Antibody substitutions at the surface of ubiquitin-related modifier 1

The surface this antibody Fv covers on ubiquitin-related modifier 1 is a stretch of beta sheet with its neighbouring loops and a little helix. It presents leucine and isoleucine side chains among glycines, lysines and acidic residues.

The target sequence is: MAAPLSVEVEFGGGAELLFDGVKKHQVTLPGQEEPWDIRSLLVWIKKNLLKERPELFIQGDSVRPGILVLVNDADWELLGELDYQLQDQDSILFISTLHGG

The starting antibody is: VH: EVQLVESGGGLVQPGGSLRLSCAASGFEFSIFSMNWVRQAPGKGLEWVGEIGIINGEITTHYAESVKGRFTISRDDSKNSLYLQMNSLKTEDTAVYYCARGPIVVGNVYYYGSAFDPWGQGTTVTVSS VL: DIVMTQTPLSLSVTPGQPASISCKSSQSLLNSDGDNLLNWVLQKPGQSPQRLIYEASYRASGVPDRFSGSGSGTDFTLKISRVEAEDVGVYYCMQILDLSTFGQGTKLEIK

The two are predicted to dock like this:
Amino acid sequence: MAAPLSVEVEFGGGAELLFDGVKKHQVTLPGQEEPWDIRSLLVWIKKNLLKERPELFIQGDSVRPGILVLVNDADWELLGELDYQLQDQDSILFISTLHGG
Amino acid sequence: EVQLVESGGGLVQPGGSLRLSCAASGFEFSIFSMNWVRQAPGKGLEWVGEIGIINGEITTHYAESVKGRFTISRDDSKNSLYLQMNSLKTEDTAVYYCARGPIVVGNVYYYGSAFDPWGQGTTVTVSS
Amino acid sequence: DIVMTQTPLSLSVTPGQPASISCKSSQSLLNSDGDNLLNWVLQKPGQSPQRLIYEASYRASGVPDRFSGSGSGTDFTLKISRVEAEDVGVYYCMQILDLSTFGQGTKLEIK
């Protein structure tokens, strides 16, 4: 049984528009049987934070192409992507790169 | 721990040259633009310049007061930022800080990292 | 260059009282995305600068909620709801829209 976690989730590059324009979210993830990873975090975000247009954030079990994911200021590609196991006090940042700046 | 540490400051005569370094740790240096900022004794903060990567190209910008004399470079393999200062003047006397800048992906910027963190500073004194 | 003008340049505050610092830019700091590219920075005595607020209104990590930023376009305000002794130092606004520039600084003292 995985313990509850507190993480910070942040959205940028226009992704925050899908979350009522709120960029920073302090998130408490409840204890569960399986360890929390990015895959299960995305399910939680879709259910609990996402306000509209889920297709602009989620594709399949991952983020939509063109969304950059950083874990503690490092590209998730270096950390196992969807399989990265969350640690207490992690900072997760989602940046939409399809925004026409 | 995200950290920036400047080095290379010292005493130099007018007309001389000096090279400052900024060692970065605790973050993926290559995706962030970087800045140099200085503070003359008893004065406020003055931006010196920036270096980023836009669409795969190194892009630099400088304050007018240093343009043509100072050059910013970076070595992402060493997580290091540099400031080459040539033709130094007494008014270049200051504490020099490096500061992390925005994340830059293609032509999209994320400003949540802009000017956070700052290093501890390194002192440059230009005096005859 | 975008000129940043702070008022007041000096502020003496009784502990527990509010403080307010104004920052005005010579041109709009809104980018094409509608974000205000203005930071607030504090330099405590003997320390390097530290960021308090980004994009006019977002607190940096670890910054107490007694600090708040507001404003848009050319007029911006930093407020401290209850000043504490650790808040002494020089407060700078700065724009990051084009060739970053700083305000003159506002020195906050406890009286």
């Amino acid at each position: 049984m995985a313990a509850p976690l507190s993480v910070e989730v942040e959205f940028g590059g226009g992704a925050e528009l899908l979350f009522d324009g709120v960029k920073k979210h302090q998130v408490t993830l409840p204890g569960q049987e399986e360890p929390w990873d990015i895959r299960s975090l995305l399910v939680w975000i879709k259910k609990n934070l996402l306000k509209e247009r889920p297709e602009l954030f989620i594709q399949g079990d991952s983020v939509r192409p063109g969304i950059l994911v950083l874990v503690n200021d490092a590209d998730w590609e270096l950390l196992g992507e969807l399989d990265y196991q969350l640690q207490d006090q992690d900072s997760i940042l989602f940046i939409s790169t399809l925004h026409g700046g | 721990e995200v950290q920036l540490v400047e080095s290379g400051g010292g005493l130099v005569q007018p007309g001389g040259s000096l090279r400052l370094s900024c060692a970065a740790s605790g973050f993926e240096f290559s995706i962030f633009s970087m800045n140099w900022v200085r503070q003359a004794p008893g004065k406020g903060l003055e931006w010196v310049g920036e270096i980023g990567i836009i669409n795969g190209e190194i892009t630099t910008h400088y304050a007018e007061s240093v343009k043509g004399r100072f050059t910013i470079s970076r070595d992402d393999s060493k997580n290091s930022l540099y400031l080459q200062m040539n033709s130094l003047k007494t008014e270049d006397t200051a504490v020099y800080y490096c500061a992390r800048g925005p994340i830059v992906v293609g032509n999209v910027y994320y400003y949540g990292s802009a000017f956070d963190p700052w290093g501890q500073g390194t002192t440059v004194t230009v005096s005859s | 260059d975008i000129v940043m003008t702070q008022t007041p340049l000096s502020l003496s505050v009784t502990p527990g009282q509010p403080a307010s610092i104004s920052c005005k830019s010579s041109q709009s700091l809104l980018n094409s995305d509608g974000d205000n590219l203005l930071n607030w920075v504090l330099q405590k005595p003997g320390q390097s600068p530290q960021r308090l607020i980004y994009e006019a209104s977002y607190r940096a990590s670890g910054v107490p909620d007694r600090f708040s930023g507001s404003g848009s376009g050319t007029d911006f305000t930093l407020k401290i709801s209850r000043v504490e002794a650790e808040d002494v130092g020089v407060y700078y606004c700065m724009q990051i829209l084009d060739l970053s520039t700083f305000g003159q600084g506002t020195k906050l003292e406890i009286k």

Every structure and every effect on binding described here comes from computation, not from measurement. Numbering runs sequentially along each chain, without an antibody numbering scheme. Antibody residues carry VH or VL, and all others belong to the target. Each mutant is built on and compared with the template, the best design so far.

1. Would VL Tyr58Phe be a stronger or a weaker candidate for binding the target? Weaker, the prediction says. In the template, this CDR-L2 tyrosine rests against the target's Lys23. Phenylalanine keeps the ring and drops the hydroxyl, which suggests that the hydroxyl matters, but the mutant cannot be placed reliably on the target, so its contacts offer no explanation. The starting design remains the template.

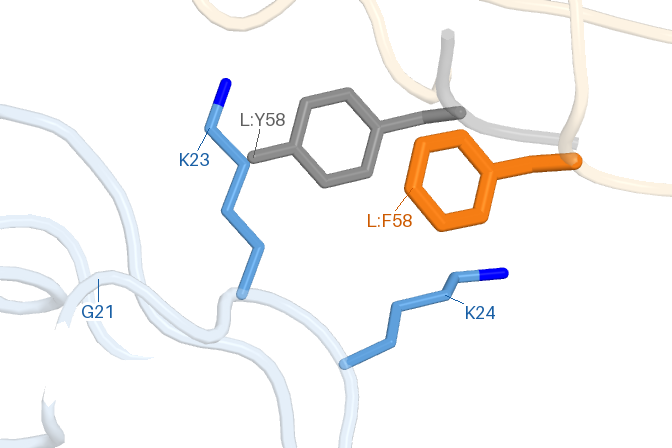
VL Tyr58Phe is shown near Gly21, Lys23 and Lys24, with the old side chain gray, the new one orange and target residues blue. Dashes in these pictures mark polar contacts in a single prediction; the text goes by what most predictions agree on, which may be fewer bonds.

2. What is your best estimate: does VH Ile31Leu + VL Ala60Asp strengthen, weaken or preserve binding? It strengthens it, by the computed estimate. At VH 31, in CDR-H1, leucine lies against Leu70 as isoleucine does, while nearby VH Glu28 gains contact with Ala74 and Leu78. VL Ala60 has no lasting partner, whereas the aspartate grazes Lys24, whose opposite charge may attract it. Either substitution could be responsible, and both enter the template.

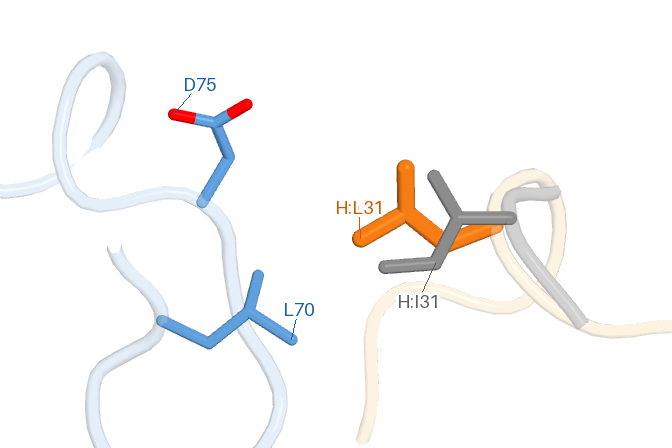
VH Ile31Leu is shown with the target's Leu70 and Asp75.

3. Gain, loss or no change from VH Tyr110Met? A predicted loss. This CDR-H3 tyrosine hydrogen-bonds to Glu10 and lies across Glu10, Leu93 and Ile95 on the sheet. Methionine touches Glu10, Gly12 and Ile95, but gives up Leu93 and the hydrogen bond. VH Ile103 also leaves Ile95, and VH Val108 leaves Thr97, so the rigid ring may help organize the loop. The tyrosine stays.

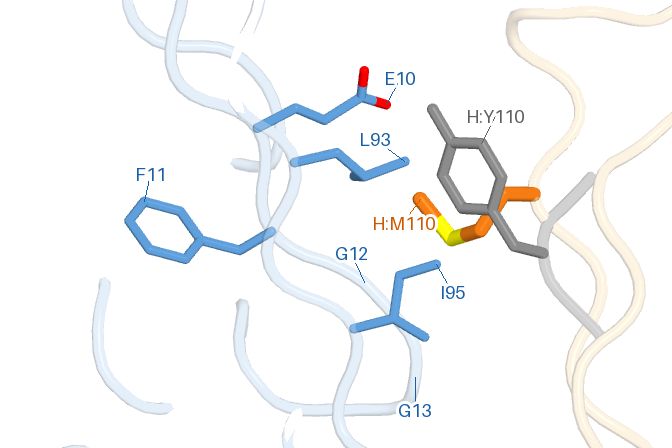
VH Tyr110Met appears among the target's Glu10, Gly12, Leu93 and Ile95.

4. Can VH Gly106Thr out-bind the template? No, it ties in the prediction. Neither glycine nor threonine at this CDR-H3 position keeps in contact with the target, so the added side chain seems to be tolerated without contributing. The template keeps its glycine.

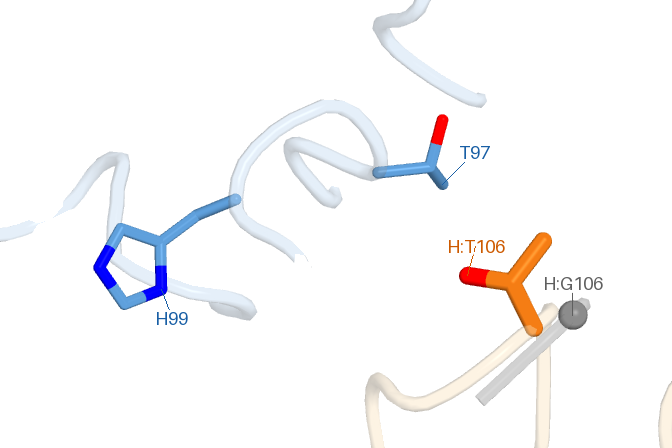
VH Gly106Thr is drawn with the target's Thr97 and His99.

5. Would VH Val108Tyr make a stronger or a weaker binder? Weaker, as modelled. Valine in CDR-H3 sits against Thr97, while tyrosine reaches Gly12, Gly13 and Ile95 and hydrogen-bonds to Glu10. The antibody shifts on the target: VL Asp33 gains a salt bridge to Lys23, but VH Glu28 loses its hold on Ala74, Leu78 and the Asp75 backbone and comes near the negative charge of Asp75. Making room for the ring apparently costs more than it earns, and valine stays.

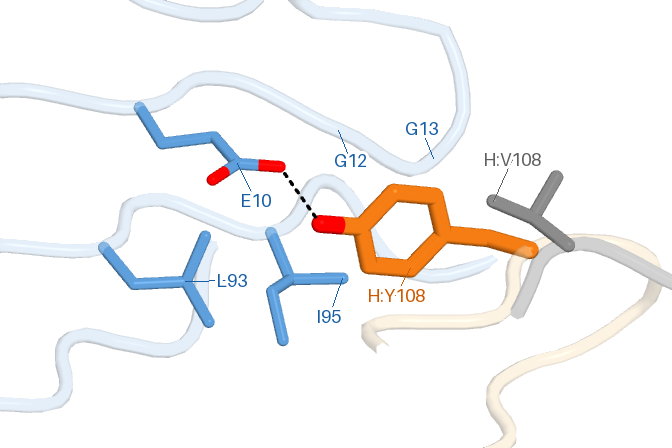
VH Val108Tyr is shown near the target's Glu10, Gly12, Gly13 and Ile95, with the old binder laid onto the new pose.

6. Would you expect VH Glu28Arg + VL Ser61Asp to strengthen, weaken or preserve binding? It weakens it greatly, by the computed estimate. In the template, VH Glu28 hydrogen-bonds to the backbone of Asp73 and Asp75 and touches Ala74 and Leu78, while VL Ser61 just brushes Lys24. Arginine might look suited to that acidic loop, but no dependable arrangement of the complex emerges. Neither the cause nor the responsible substitution can be identified, and both are dropped.

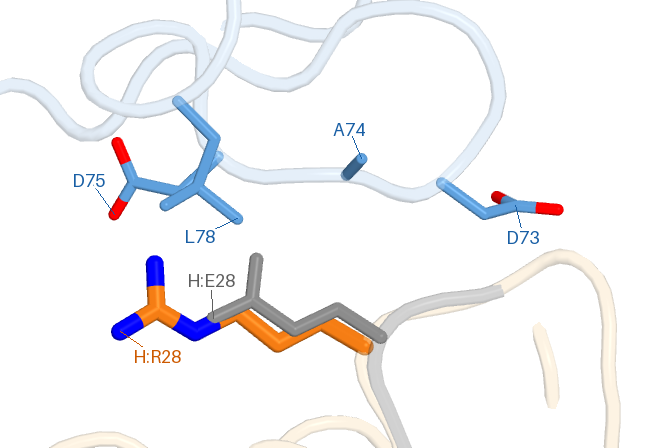
VH Glu28Arg is shown by the target's Asp73, Ala74, Asp75 and Leu78, with the mutant laid onto the earlier design's pose.

7. Gain, loss or no change from VH Arg100Lys? Essentially no change is predicted. Arginine at the base of CDR-H3 forms a salt bridge with Asp73, and lysine forms it too. The positive charge seems to count for more than the shape of the group carrying it. Arginine remains in the template.

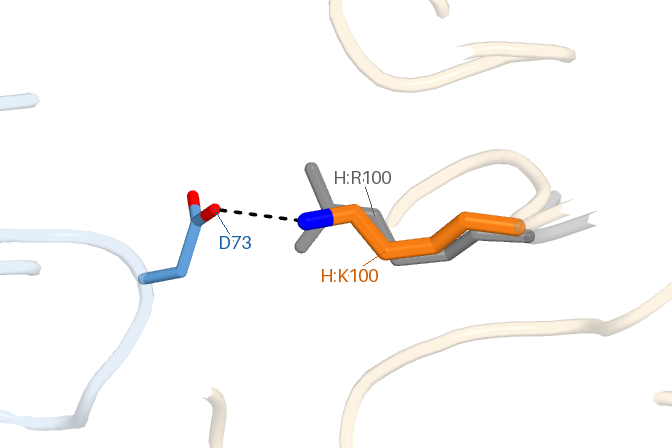
VH Arg100Lys is drawn beside the target's Asp73.

8. Can VL Glu55Tyr out-bind the template? Yes, it is predicted to. This CDR-L2 glutamate forms a salt bridge with Lys23, whereas tyrosine lies against that lysine. Around it, VL Tyr58 gains a hydrogen bond to the Lys23 backbone and contact with Lys24, and VL Ser61 gains a hydrogen bond to Glu8. Lysine has a long hydrocarbon stem, and with VL Asp35 already pairing with its charge, a ring may be more useful than another acid. The substitution joins the template.

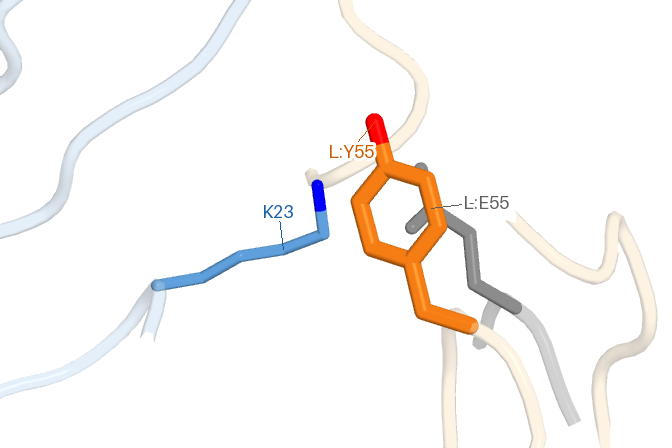
VL Glu55Tyr is drawn beside the target's Lys23.

9. Is VH Glu28Thr a stronger or a weaker candidate? Stronger, it seems from the model. Threonine keeps the backbone-to-backbone hydrogen bond with Asp73 and the hydrogen bond to the Asp75 backbone, though it gives up Ala74. VH Phe27 now meets Asp73 in place of VH Phe32. A short, neutral side chain plausibly helps by preserving the bonds without bringing negative charge to an acidic loop. Threonine is carried forward.

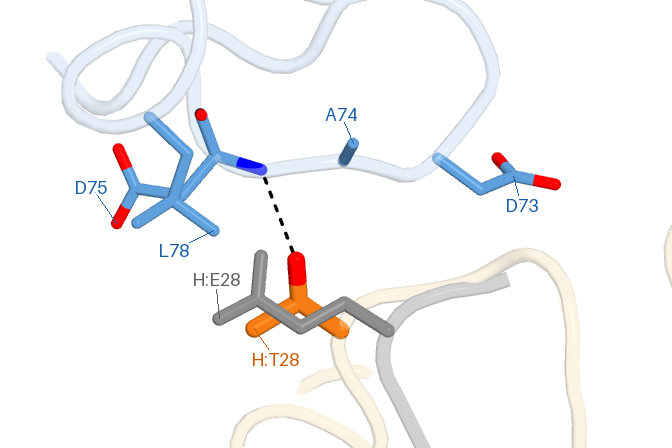
VH Glu28Thr appears with the target's Asp73, Ala74, Asp75 and Leu78.

10. Does VL Tyr54Arg + VL Arg59Lys strengthen, weaken or preserve binding, in your estimate? It weakens it sharply, by this prediction. The framework residue VL Tyr54 touches and hydrogen-bonds to both Glu10 and Lys24. Arginine there forms a salt bridge with Glu10 but puts positive charge beside Lys24. At VL 59, a backbone hydrogen bond to Lys24 dwindles to a glancing contact, and VL Tyr58 loses its bond to Lys23. A neutral residue may fit best between opposite charges, though the substitutions are not tested apart. Neither is kept.

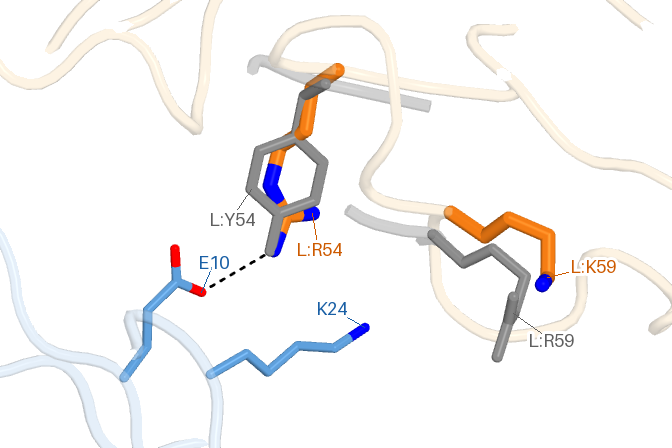
VL Tyr54Arg + VL Arg59Lys is shown with the target's Glu10 and Lys24.

11. Gain, loss or no change from VH Val108Tyr on the present template? A computed loss again. The tyrosine trades valine's contact with Thr97 for Gly13 and Ile95, this time hydrogen-bonding to the Gly13 backbone. Both tyrosine mutants leave Thr97, which suggests that the small side chain's fit there is worth more than a new hydrogen bond. Valine stays.

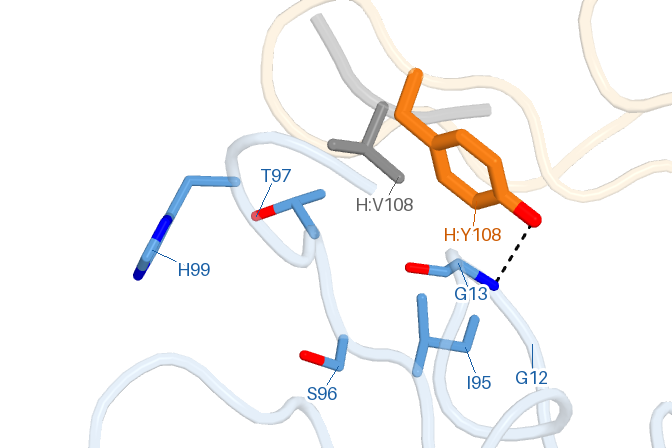
VH Val108Tyr appears among the target's Gly12, Gly13, Ile95 and Thr97.

12. Can VL Asp35Leu out-bind the template? No, it falls far short in the prediction. This CDR-L1 aspartate forms a salt bridge with Lys23, although it sits near the like charge of Glu16. Leucine only skims Lys23, and VL Tyr54 loses its hydrogen bond to Glu10 and its close fit against Glu10 and Lys24. The salt bridge appears to outweigh any repulsion and may steady the neighbouring contacts, so aspartate is retained.

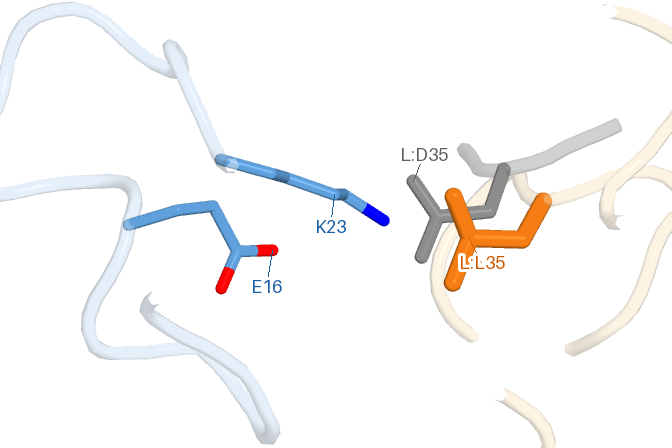
VL Asp35Leu is drawn with the target's Glu16 and Lys23.

13. Would VH Leu31Glu be a stronger or a weaker candidate? Much weaker, the model suggests. In the current template, leucine makes only light contact with Leu68, Leu70 and Asp75. Glutamate presses against Asp75, acid beside acid, and the likely repulsion is not offset by a new contact between VH Ile103 and Leu70. Even a lightly engaged position can be sensitive to charge. Leucine stays.

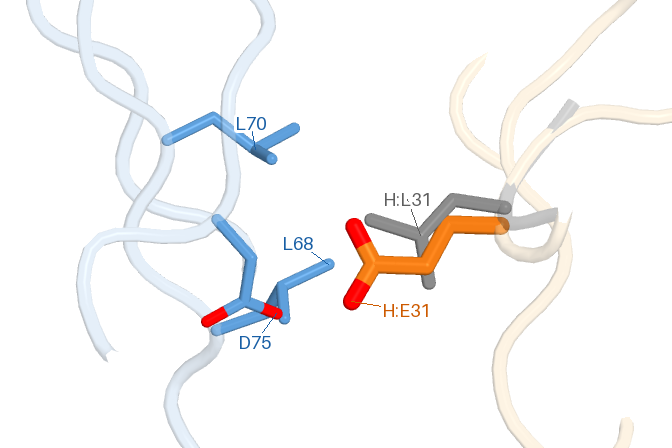
VH Leu31Glu is shown near the target's Leu68, Leu70 and Asp75.

14. What is your estimate for VL Tyr55His: is binding strengthened, weakened or preserved? Weakened, by the computed estimate. Histidine still lies against Lys23, but VL Tyr58 loses its bond to that residue's backbone, VL Tyr54 eases away from Glu10, and VH Tyr110 leaves Gly12. The smaller, more polar ring perhaps supports its neighbours less well. The template keeps tyrosine.

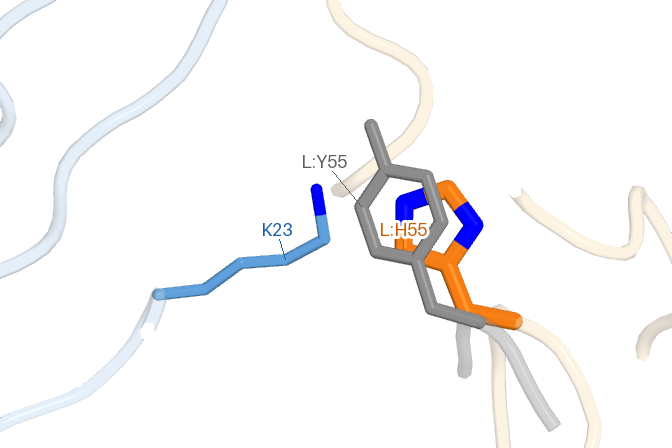
VL Tyr55His is drawn beside the target's Lys23.

15. Gain, loss or no change from VL Tyr58Gln + VL Arg59Ser? A loss, as modelled. VL Tyr58 covers Lys23 and Lys24 and hydrogen-bonds to the Lys23 backbone, whereas glutamine scarcely reaches Lys24. Serine at VL 59 keeps the backbone hydrogen bond to Lys24, but VL Tyr54 loses its snug contact with Glu10 and Lys24. The missing ring is a plausible cause, although the lost arginine could matter too. Both substitutions are set aside.

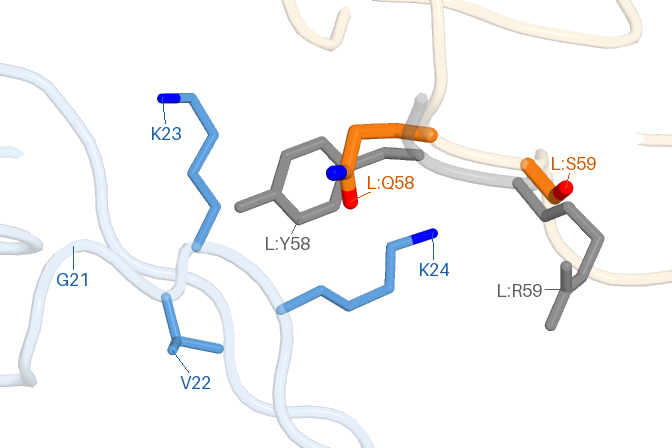
VL Tyr58Gln + VL Arg59Ser appears with the target's Gly21, Val22, Lys23 and Lys24.

16. Can VH Val108Ile + VL Tyr58Asp out-bind the template? No, it is predicted to fall short. Isoleucine meets Thr97 just as valine does. Aspartate, despite a charge that might suit Lys23 and Lys24, replaces the tyrosine's hold on them with no lasting contact, and VL Tyr54 loses its bond to Glu10 and its fit against Glu10 and Lys24. The visible losses are in VL, but the isoleucine is never tested alone. The template is unchanged.

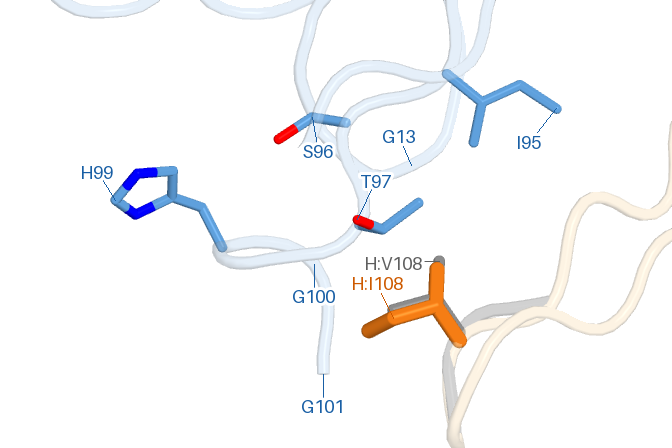
VH Val108Ile is shown among the target's Gly13, Ile95, Thr97 and His99.

The best design overall is mutant 9, which carries VH Glu28Thr + VH Ile31Leu + VL Glu55Tyr + VL Ala60Asp. Its predicted binding ranks far above that of the starting design, and its interface is modelled with confidence.

Its sequence is: VH: EVQLVESGGGLVQPGGSLRLSCAASGFTFSLFSMNWVRQAPGKGLEWVGEIGIINGEITTHYAESVKGRFTISRDDSKNSLYLQMNSLKTEDTAVYYCARGPIVVGNVYYYGSAFDPWGQGTTVTVSS VL: DIVMTQTPLSLSVTPGQPASISCKSSQSLLNSDGDNLLNWVLQKPGQSPQRLIYYASYRDSGVPDRFSGSGSGTDFTLKISRVEAEDVGVYYCMQILDLSTFGQGTKLEIK

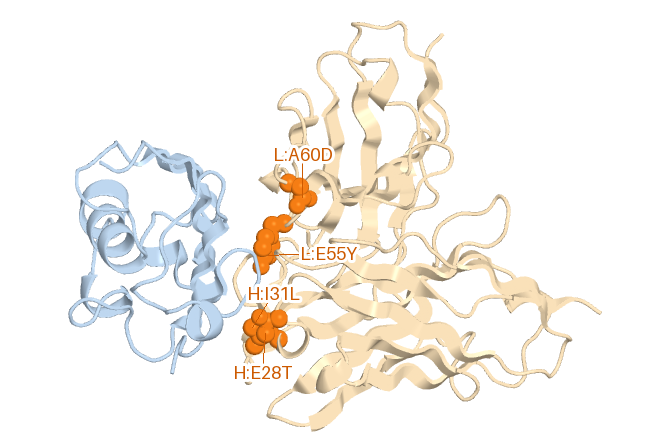
The whole final complex is shown with the target pale blue, the binder pale orange and the side chains that differ from the start as orange spheres.

So what does this target want from a binder? Along the acidic loop at Asp73 and Asp75, the predictions favor a short, neutral hydrogen-bonding residue at VH 28, with VH Phe27 alongside, an aliphatic residue at VH 31, and either arginine or lysine at VH 100. Over the sheet and its edge, they favor VH Tyr110 bonded to Glu10, VH Ile103 on Ile95, and the compact VH Val105 and VH Val108 on Thr97. Around Lys23 and Lys24, they favor a salt bridge from VL Asp35, tyrosines at VL 54, VL 55 and VL 58, and a backbone hydrogen bond from VL 59.

They count against an acid at VH 31, a bulky ring at VH 108, a hydrophobic residue in place of VL Asp35 and, less certainly, a positive charge at VL 54. They also favor leaving the interface tyrosines in place, since every mutant that replaces one ranks lower, even when the replacement is another ring.